The target was a DUF6265 domain-containing protein from Pseudoxanthomonas. Its site was a face of β-strands bordered by loops, where aromatic and aliphatic side chains lay among charged ones. The binder was a nanobody, numbered sequentially like the target rather than by an antibody scheme. All structures and outcomes here were computer predictions, not measurements.

Target sequence: MKRLATFFLAVSTTWMATSASANDLDWLAGHWCGQRGKTFSEETWMAPRGGLLIGMHRDTRDGRAAGFEFMRIAQQDGRWVLLAQPGGGAVTAFPAQSVAQDRVVFANPAHDFPKRVIYSRSDADTLHARVDDGRDDGKALEWTWRRDCDAPPSP

Starting nanobody: QVQLVESGGGLVQPGGSLRLSCAASGFTFSNYDMNWVRQPPGKGLEWVSAIWNNGEFTYYADSVEGRFTIIRDNDKKMVYLQMTSLKTEDTAVYYCARVSSGIHPFWERLPEPEGQGTQVTVSS

This is the structural model for those sequences.
Amino acid sequence: MKRLATFFLAVSTTWMATSASANDLDWLAGHWCGQRGKTFSEETWMAPRGGLLIGMHRDTRDGRAAGFEFMRIAQQDGRWVLLAQPGGGAVTAFPAQSVAQDRVVFANPAHDFPKRVIYSRSDADTLHARVDDGRDDGKALEWTWRRDCDAPPSP
Amino acid sequence: QVQLVESGGGLVQPGGSLRLSCAASGFTFSNYDMNWVRQPPGKGLEWVSAIWNNGEFTYYADSVEGRFTIIRDNDKKMVYLQMTSLKTEDTAVYYCARVSSGIHPFWERLPEPEGQGTQVTVSS
């Protein structure tokens, strides 16, 4: 139902149907983490304030830092935009394609991979993250994170 | 026009060493994470190694960790793979490949080769 409405709006008129609200992304705030294979991933988001969420992602592997990304979600022209800075470098923007109570889809079709960044909450303590090639059945990476989980012991 | 040109392959005995090179042109090299992937005879592509666009982090498949070292030179737009302690299982065509940086380390996805590759043969 949302896909059909977004499809018609996207084709014929404006993307402005996805307007930002002060409470839209309150559910994303927190420290989220979990193990995926050999990699322990964690992602922290400050609660929205003044049209801005600030976040960061860190991977750890075998007790050593394995990468990081600074991020923010900001209102730009009344629309939420995810701004990613891998390693603190250049910004890549992913404007919100849809915003729902427990789910947000950010998209940049011009990016080689990922084209979509998707956060969803299945309950108060579980955050699901997905990045993909823009297709539901296409290439994707997925994480299931718990709130404030314990890090694995250092080797 | 994007170009990735691999070189430095050859025939080597088990236990030997080689250094592969990849010359990049036609894109902003420092905006991309760089990868080595390989295709063993009669098999599909497999991922070997990756390096951040700024060189700060490196990653290796379990089968090569401790034996291979990925290096980049952003001034010369080059990627290298220093291979040591080579095994017959390392026999493959080696390709470098690029991935745009952004939203976590997605280099684990198998990037598509864009060059002709360079043959490495490890044999007695």
């Amino acid at each position: 139902m949302k896909r059909l409405a977004t499809f018609f709006l996207a084709v014929s008129t404006t993307w402005m149907a996805t307007s930002a609200s002060a409470n839209d992304l309150d559910w994303l705030a927190g420290h989220w983490c979990g193990q995926r294979g050999k990699t322990f991933s964690e992602e922290t988001w400050m609660a929205p304030r003044g049209g801005l969420l600030i976040g960061m992602h860190r991977d750890t592997r075998d007790g050593r830092a394995a990468g990081f990304e600074f991020m923010r979600i900001a209102q730009q022209d009344g629309r939420w935009v995810l701004l990613a800075q891998p390693g603190g470098g250049a910004v890549t923007a992913f404007p919100a394609q849809s915003v729902a109570q427990d789910r947000v889809v950010f998209a940049n079709p011009a990016h080689d991979f990922p084209k979509r960044v998707i956060y969803s909450r299945s309950d108060a303590d579980t955050l699901h993250a997905r990045v993909d090639d823009g297709r539901d059945d296409g290439k994707a990476l997925e994480w299931t994170w718990r709130r404030d989980c314990d890090a694995p012991p250092s080797p | 026009q994007v170009q990735l040109v691999e070189s430095g392959g050859g025939l080597v005995q088990p236990g030997g060493s080689l250094r592969l090179s990849c010359a990049a042109s036609g894109f902003t090299f420092s905006n991309y994470d760089m990868n080595w992937v390989r295709q063993p005879p009669g098999k599909g592509l497999e991922w070997v190694s990756a390096i951040w666009n700024n060189g700060e982090f490196t990653y290796y498949a379990d089968s090569v960790e401790g034996r291979f070292t990925i290096i980049r030179d952003n001034d010369k737009k080059m990627v290298y793979l220093q291979m040591t302690s080579l095994k017959t299982e390392d026999t493959a065509v080696y390709y470098c490949a690029r991935v745009s940086s952004g939203i976590h380390p997605f280099w684990e996805r198998l990037p598509e080769p864009e060059g002709q590759g360079t043959q490495v043969t490890v044999s007695s």

At the start, binder W52, F57 and Y59, in and around CDR2, lay along the target strand from A65 to F68. The long CDR3 loop reached across the strands to the target loops carrying P86 and F113.

## Trial 1: G102P

The CDR3 swap G102P was predicted to be severely damaging. The glycine had only brushed target E69, P86, H111, F113 and P114, yet with proline the binder could not be placed reliably. Proline restricts the backbone and may have prevented a bend the loop needed.

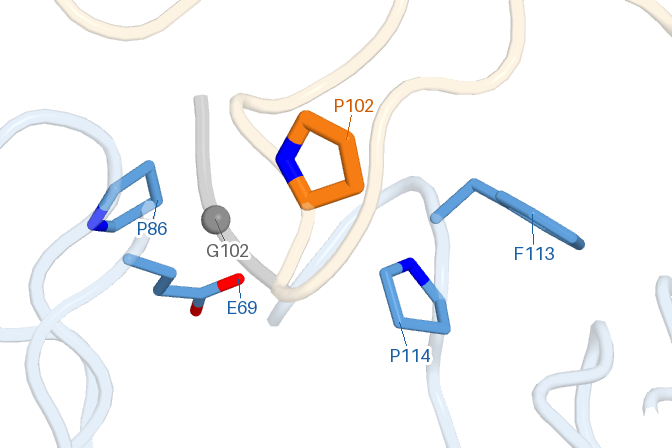
G102P beside target E69, P86, F113 and P114, with the old side chain gray, the new one orange and target residues blue. Here and below, any dashes link polar atoms that lie close in one sampled model; the text counts only contacts that most of the models share.

## Trial 2: F57Y and S101H

Together, F57Y and S101H were predicted to be advantageous, and this design replaced the start as the reference. Binder Y57 covered target A65 to F68 as phenylalanine had. Binder H101 stayed against target P86 and hydrogen-bonded to its backbone, replacing the serine's backbone bond to target H111. The pose also shifted, and binder S100 and I103 lost backbone hydrogen bonds, so neither swap could take the credit alone.

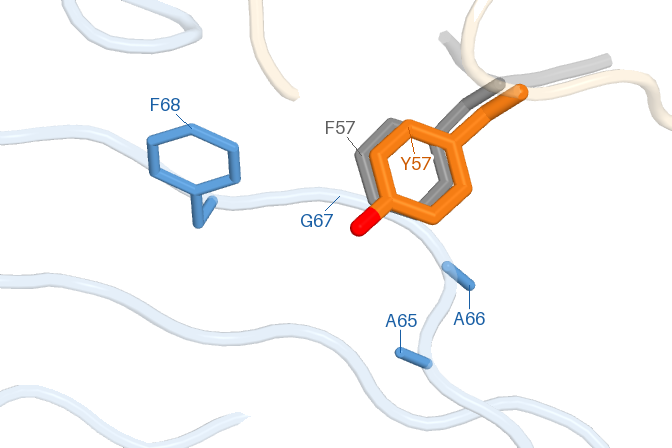
F57Y beside target A65, A66, G67 and F68.

## Trial 3: S100G and W107F

Pairing S100G with W107F was predicted to be damaging. Glycine gave up the serine's hydrogen bond to target D112, and phenylalanine found no lasting partner where tryptophan had rested on target R61. The pose moved as well. Either smaller residue may have lacked the necessary reach.

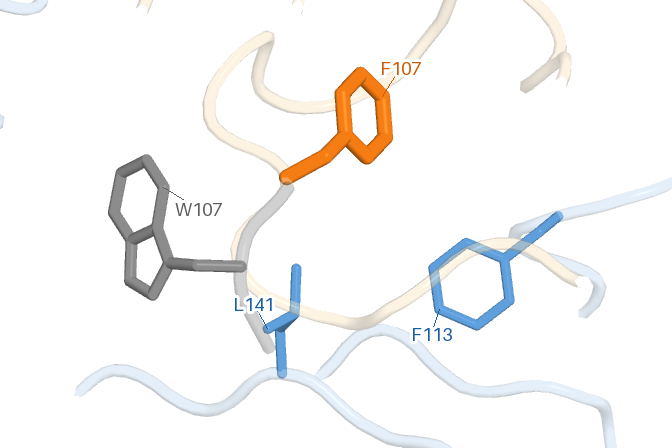
W107F near target F113 and L141, with the old binder laid onto the new pose.

## Trial 4: H104Y

H104Y was predicted to be advantageous and entered the reference. The histidine had by then been leaning only on target L141. Tyrosine reached target P114 and V131, while binder P105 gained contact with target W143. The larger ring probably suited this nonpolar patch better.

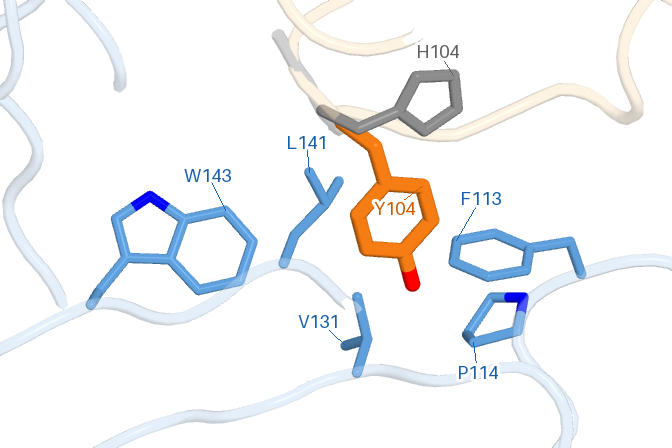
H104Y among target F113, P114, V131, L141 and W143.

## Trial 5: I103L and R109L

The swaps I103L and R109L were predicted to be advantageous, and both were carried forward. Binder residue 103 kept target H57 and F68 but exchanged E69 for D59 and G67. Binder R109 had touched only target F113, whereas leucine also met K139 and L141 and made a backbone hydrogen bond to K139.

Elsewhere, binder Y32 bonded to target D112, binder V99 settled on target F113, and binder Y104 left target V131 and bonded to the F113 backbone. Closer nonpolar packing around target F113 was a plausible benefit, though the two swaps arrived together.

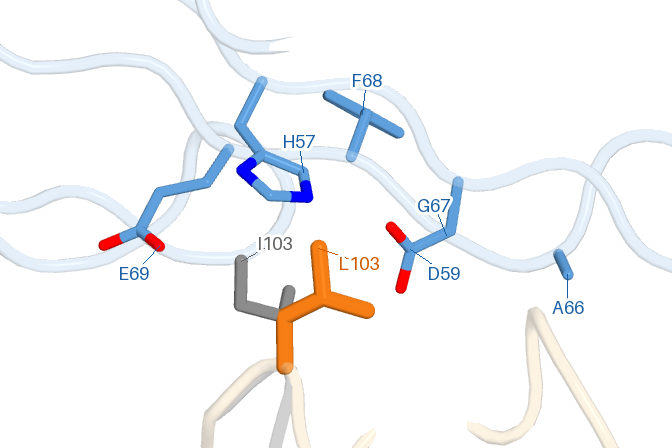
I103L beside target H57, D59, G67, F68 and E69.

## Trial 6: T58K

T58K was predicted to be tolerated, with no clear change, and was not kept. Neither side chain held a lasting contact with the target. Binder P105 lost its contact with target R36 at no evident cost.

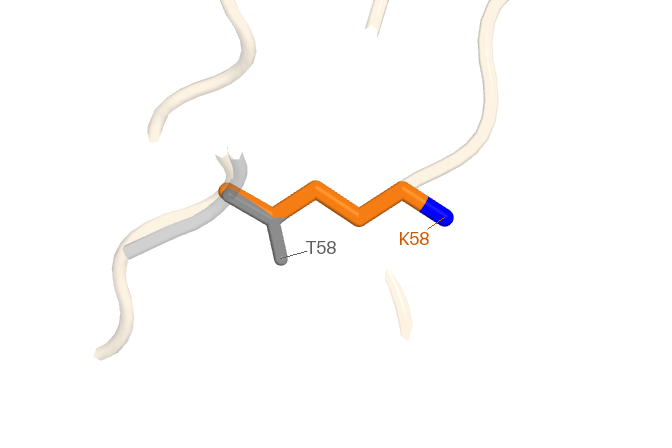
T58K, with no target residue near enough to draw.

## Trial 7: S100W and L103Y

Combining S100W and L103Y was predicted to be severely damaging. Tryptophan lay against target H111 and hydrogen-bonded to it, where serine had only grazed that loop. Tyrosine traded the leucine's partners for target E69 and V131, bonding to E69. Meanwhile, binder V99 lost target F113, and binder Y104 lost its backbone bond to that residue and its contact with target L141. The added bulk seemed to win new contacts by displacing existing ones.

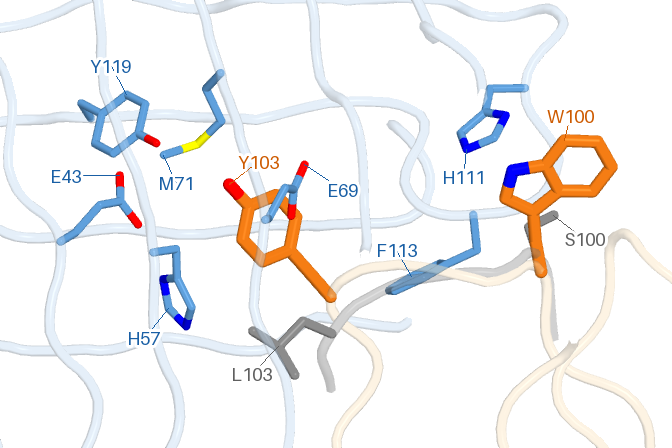
L103Y and S100W among target residues including H57, E69, H111 and F113.

## Trial 8: Y57F and L103I

Restoring two starting residues, through Y57F and L103I, was predicted to be tolerated, and the reference stood. Phenylalanine covered the same target strand as tyrosine. Isoleucine kept target F68 and regained E69, leaving H57, D59 and G67. Unless these reversals offset each other, the earlier gains probably owed more to S101H and R109L.

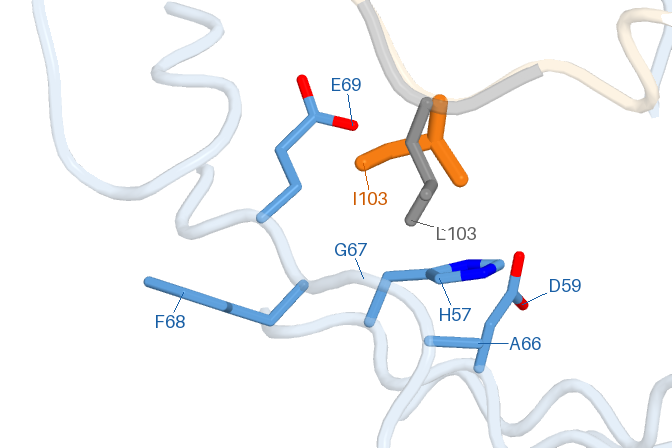
L103I beside target H57, D59, G67, F68 and E69.

## Trial 9: Y104V and E108W

Y104V with E108W was predicted to be highly damaging. Valine lost the tyrosine's hold on target F113 and L141 and merely skimmed W143. Tryptophan lay on target R36 and L141 but could not form the glutamate's salt bridge to R36. Binder Y32 and V99 also lost contacts, and binder E65 came near the like charge of target D62. The missing ring, the missing charge or both could have been responsible.

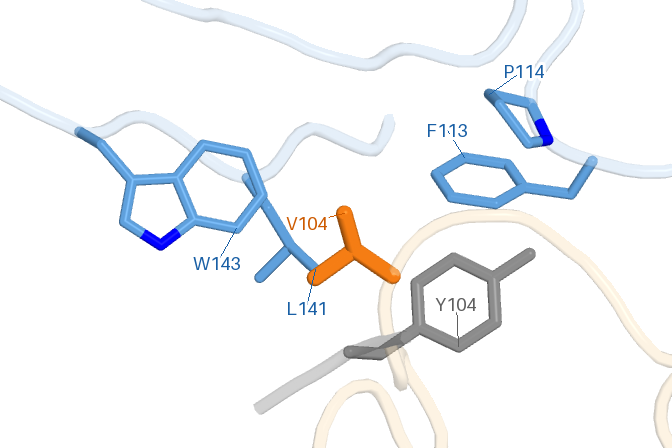
Y104V near target F113, P114, L141 and W143.

## Trial 10: Y57F and H101W

The pair Y57F and H101W was predicted to be severely damaging. Binder residue 57 kept its partners. Tryptophan spread from target P86 onto G89 and A90 but lacked the histidine's bond to the P86 backbone, and binder V99, L103 and Y104 each lost a contact. Since Y57F had been tolerated alongside L103I, H101W was the likelier cause.

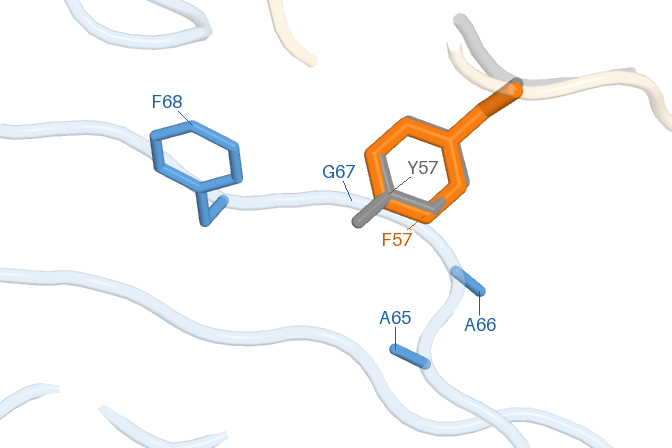
Y57F beside target A65, A66, G67 and F68.

## Trial 11: Y59I and G102F

Made together, Y59I and G102F were predicted to be highly damaging. Isoleucine touched target R61 in place of the tyrosine's packing and hydrogen bond at target A66. Phenylalanine reached target F94, P114 and V117, where glycine had hardly met P86. Binder V99, Y104 and P105 lost contacts, and binder D62 approached the target's own D62, a potentially repulsive pairing. The new ring may have pushed CDR3 aside, although losing the tyrosine could also have mattered.

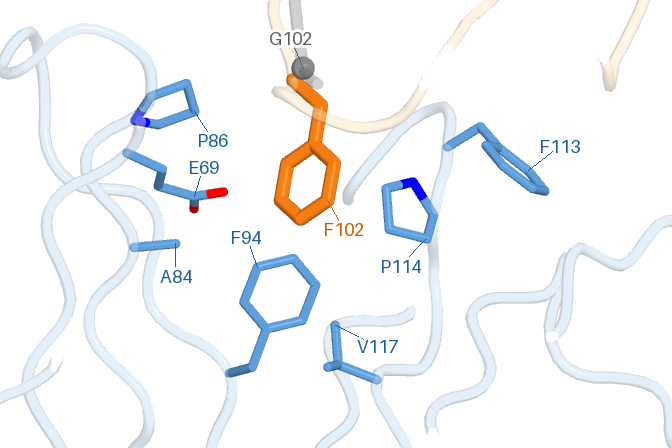
G102F among target residues including P86, F94, P114 and V117.

## Trial 12: Y32R and Y104G

Y32R plus Y104G was predicted to be severely damaging. In the reference, binder Y32 had bonded to target D112, and binder Y104 had held target F113 and L141. The variant gave no dependable pose, so its contacts were unknown. Removing both tyrosines may have released that target loop.

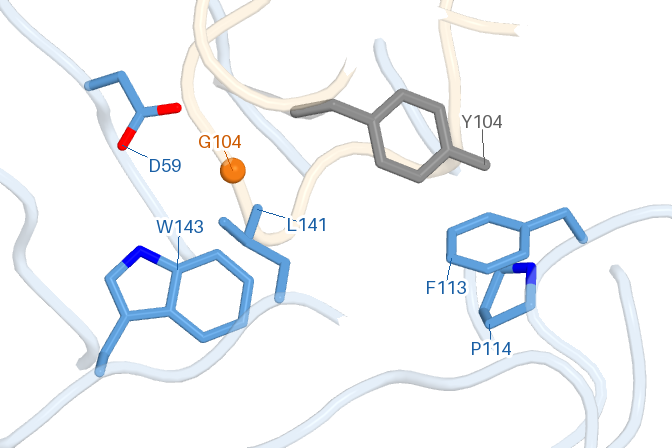
Y104G near target D59, F113, P114, L141 and W143.

## Trial 13: E56V and Y104R

The combination of E56V and Y104R was predicted to be highly damaging. Valine lost only a glancing contact with target F68. Arginine preserved the hydrogen bond to the target F113 backbone, but not the tyrosine's packing against F113 and L141, and binder Y32, V99 and P105 lost contacts too. This suggested that the bond could not stand in for the ring, though E56V was not tested separately.

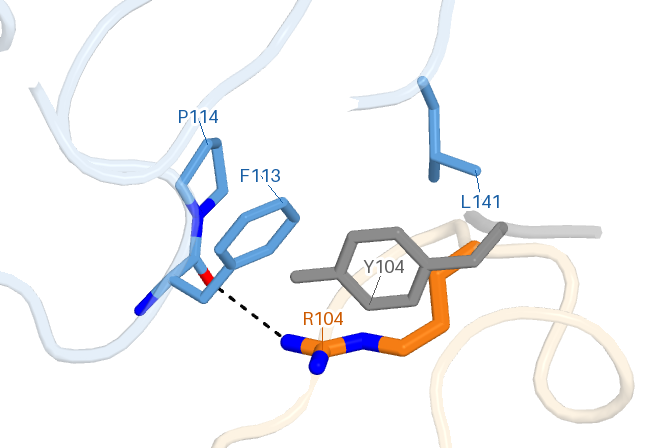
Y104R beside target F113, P114 and L141.

## Trial 14: P105A

On its own, P105A was predicted to be damaging. Proline had nestled against target R36, L141 and W143, while alanine retained only L141. The ring probably supplied useful nonpolar surface and may also have stiffened CDR3.

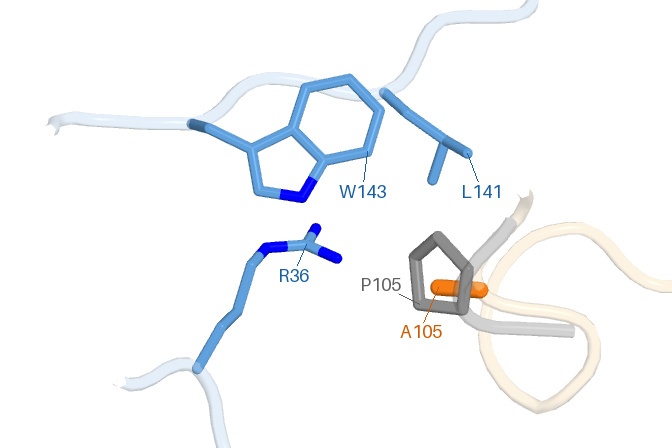
P105A beside target R36, L141 and W143.

## Trial 15: E108D

E108D was predicted to be tolerated, making no appreciable difference, and the reference kept glutamate. Aspartate formed the same salt bridge with target R36, so the exact length of the acidic side chain seemed unimportant.

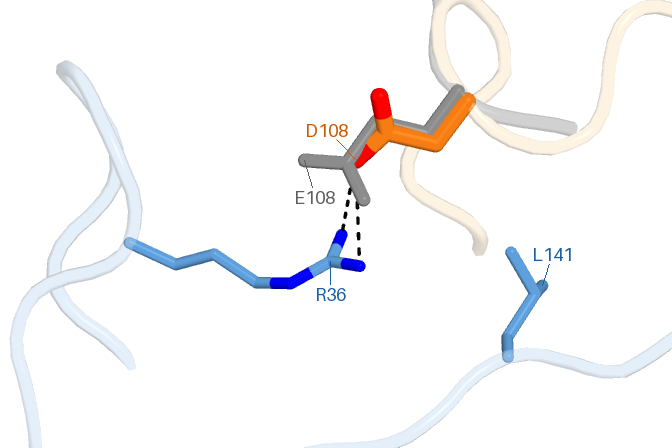
E108D beside target R36 and L141.

## Trial 16: W52Y and E112Q

Introducing W52Y and E112Q was predicted to be severely damaging. Tryptophan had spanned target G67, F68 and G87, but tyrosine reached only G67. Glutamine lost a faint contact with target K139. Binder Y57, V99 and L103 also shed contacts. Loss of the broad indole ring was the more plausible cause, although removing a charge near target K139 may have contributed.

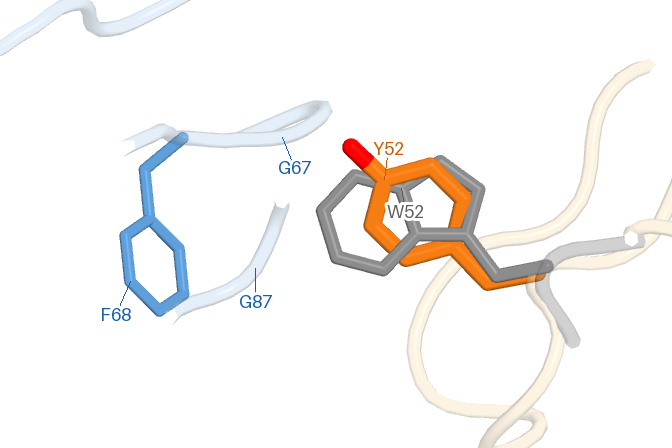
W52Y beside target G67, F68 and G87.

## Trial 17: L110H

The swap L110H was predicted to be tolerated but brought no gain, so it was not adopted. Leucine had only grazed target K139, and histidine had no persistent partner, as expected for a position at the edge of the interface.

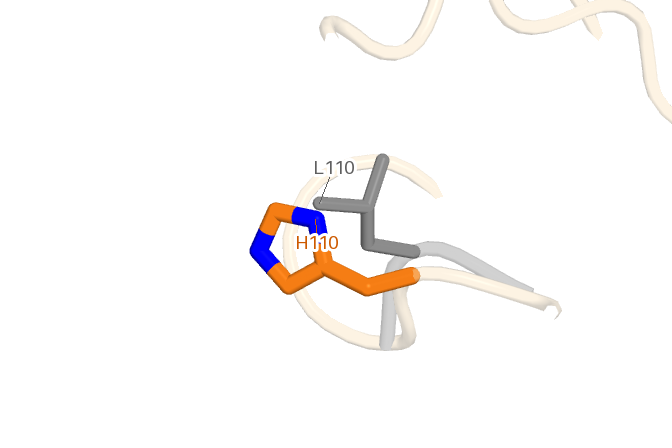
L110H, with no target residue close enough to show.

## Trial 18: G102Y and E112Q

G102Y together with E112Q was predicted to be highly damaging. Tyrosine pressed on target P86 and P114, where glycine had scarcely made contact, and glutamine again lost the light touch on target K139. Binder S100 gained a hydrogen bond to target D112, but binder Y32, V99 and P105 lost contacts. Position 102 probably needed the small size or flexibility of glycine, although E112Q was never tested alone.

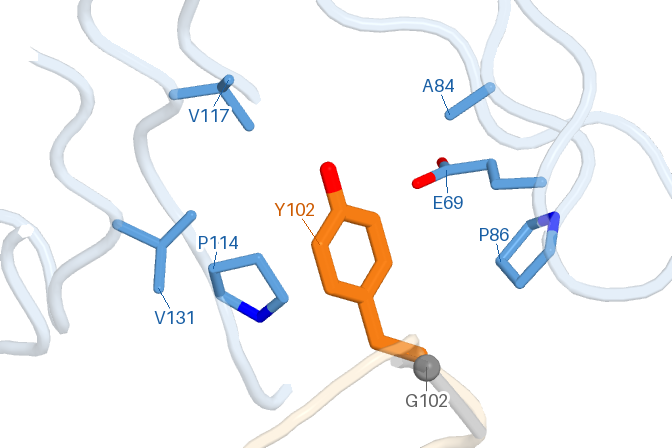
G102Y among target residues including E69, P86, P114 and V117.

## The final design

The best design was the reference set in trial 5, carrying F57Y, S101H, I103L, H104Y and R109L. It was predicted to bind far better than the start, and its interface was modelled with confidence.

Final nanobody: QVQLVESGGGLVQPGGSLRLSCAASGFTFSNYDMNWVRQPPGKGLEWVSAIWNNGEYTYYADSVEGRFTIIRDNDKKMVYLQMTSLKTEDTAVYYCARVSHGLYPFWELLPEPEGQGTQVTVSS

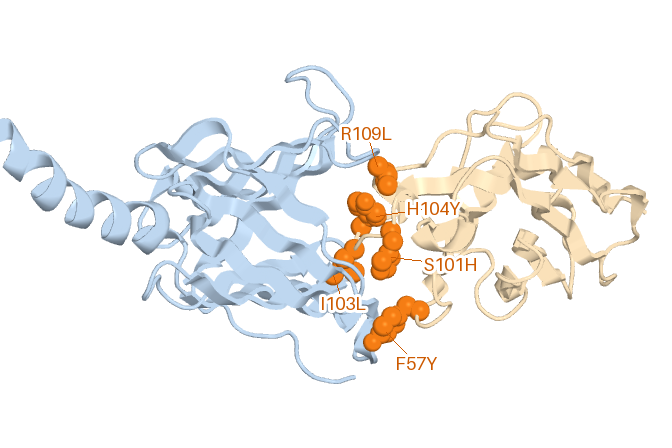
The final complex, with the target pale blue, the binder pale orange and the side chains that differ from the start as orange spheres.

## What the target wanted from a binder

The predictions favored nonpolar packing on target F113, L141 and W143. The binder supplied it through tyrosine at 104, which combined a ring with a hydrogen bond, proline at 105 and leucine at 109. Binder V99 and Y32 supported this patch at target F113 and D112, and their contacts often vanished in damaging trials. Histidine at binder 101, bonded to the target P86 backbone, and glycine at 102 appeared to suit the adjoining stretch.

Along the target strand from A65 to F68, the favored binder had tryptophan at 52, tyrosine at 59, tyrosine or phenylalanine at 57, and leucine or isoleucine at 103. It also kept W107 against target R61 and either acidic residue at 108 opposite target R36. Binder positions 58 and 110 accepted the swaps tried there.

The predictions disfavored replacing binder G102, removing the rings at 104 or 105, and designs with smaller side chains at 52, 59 or 107, though much of that evidence came from paired swaps. They also consistently disfavored designs with added aromatic bulk at binder 100 to 103, where new contacts came with a loss of the existing ones at target F113.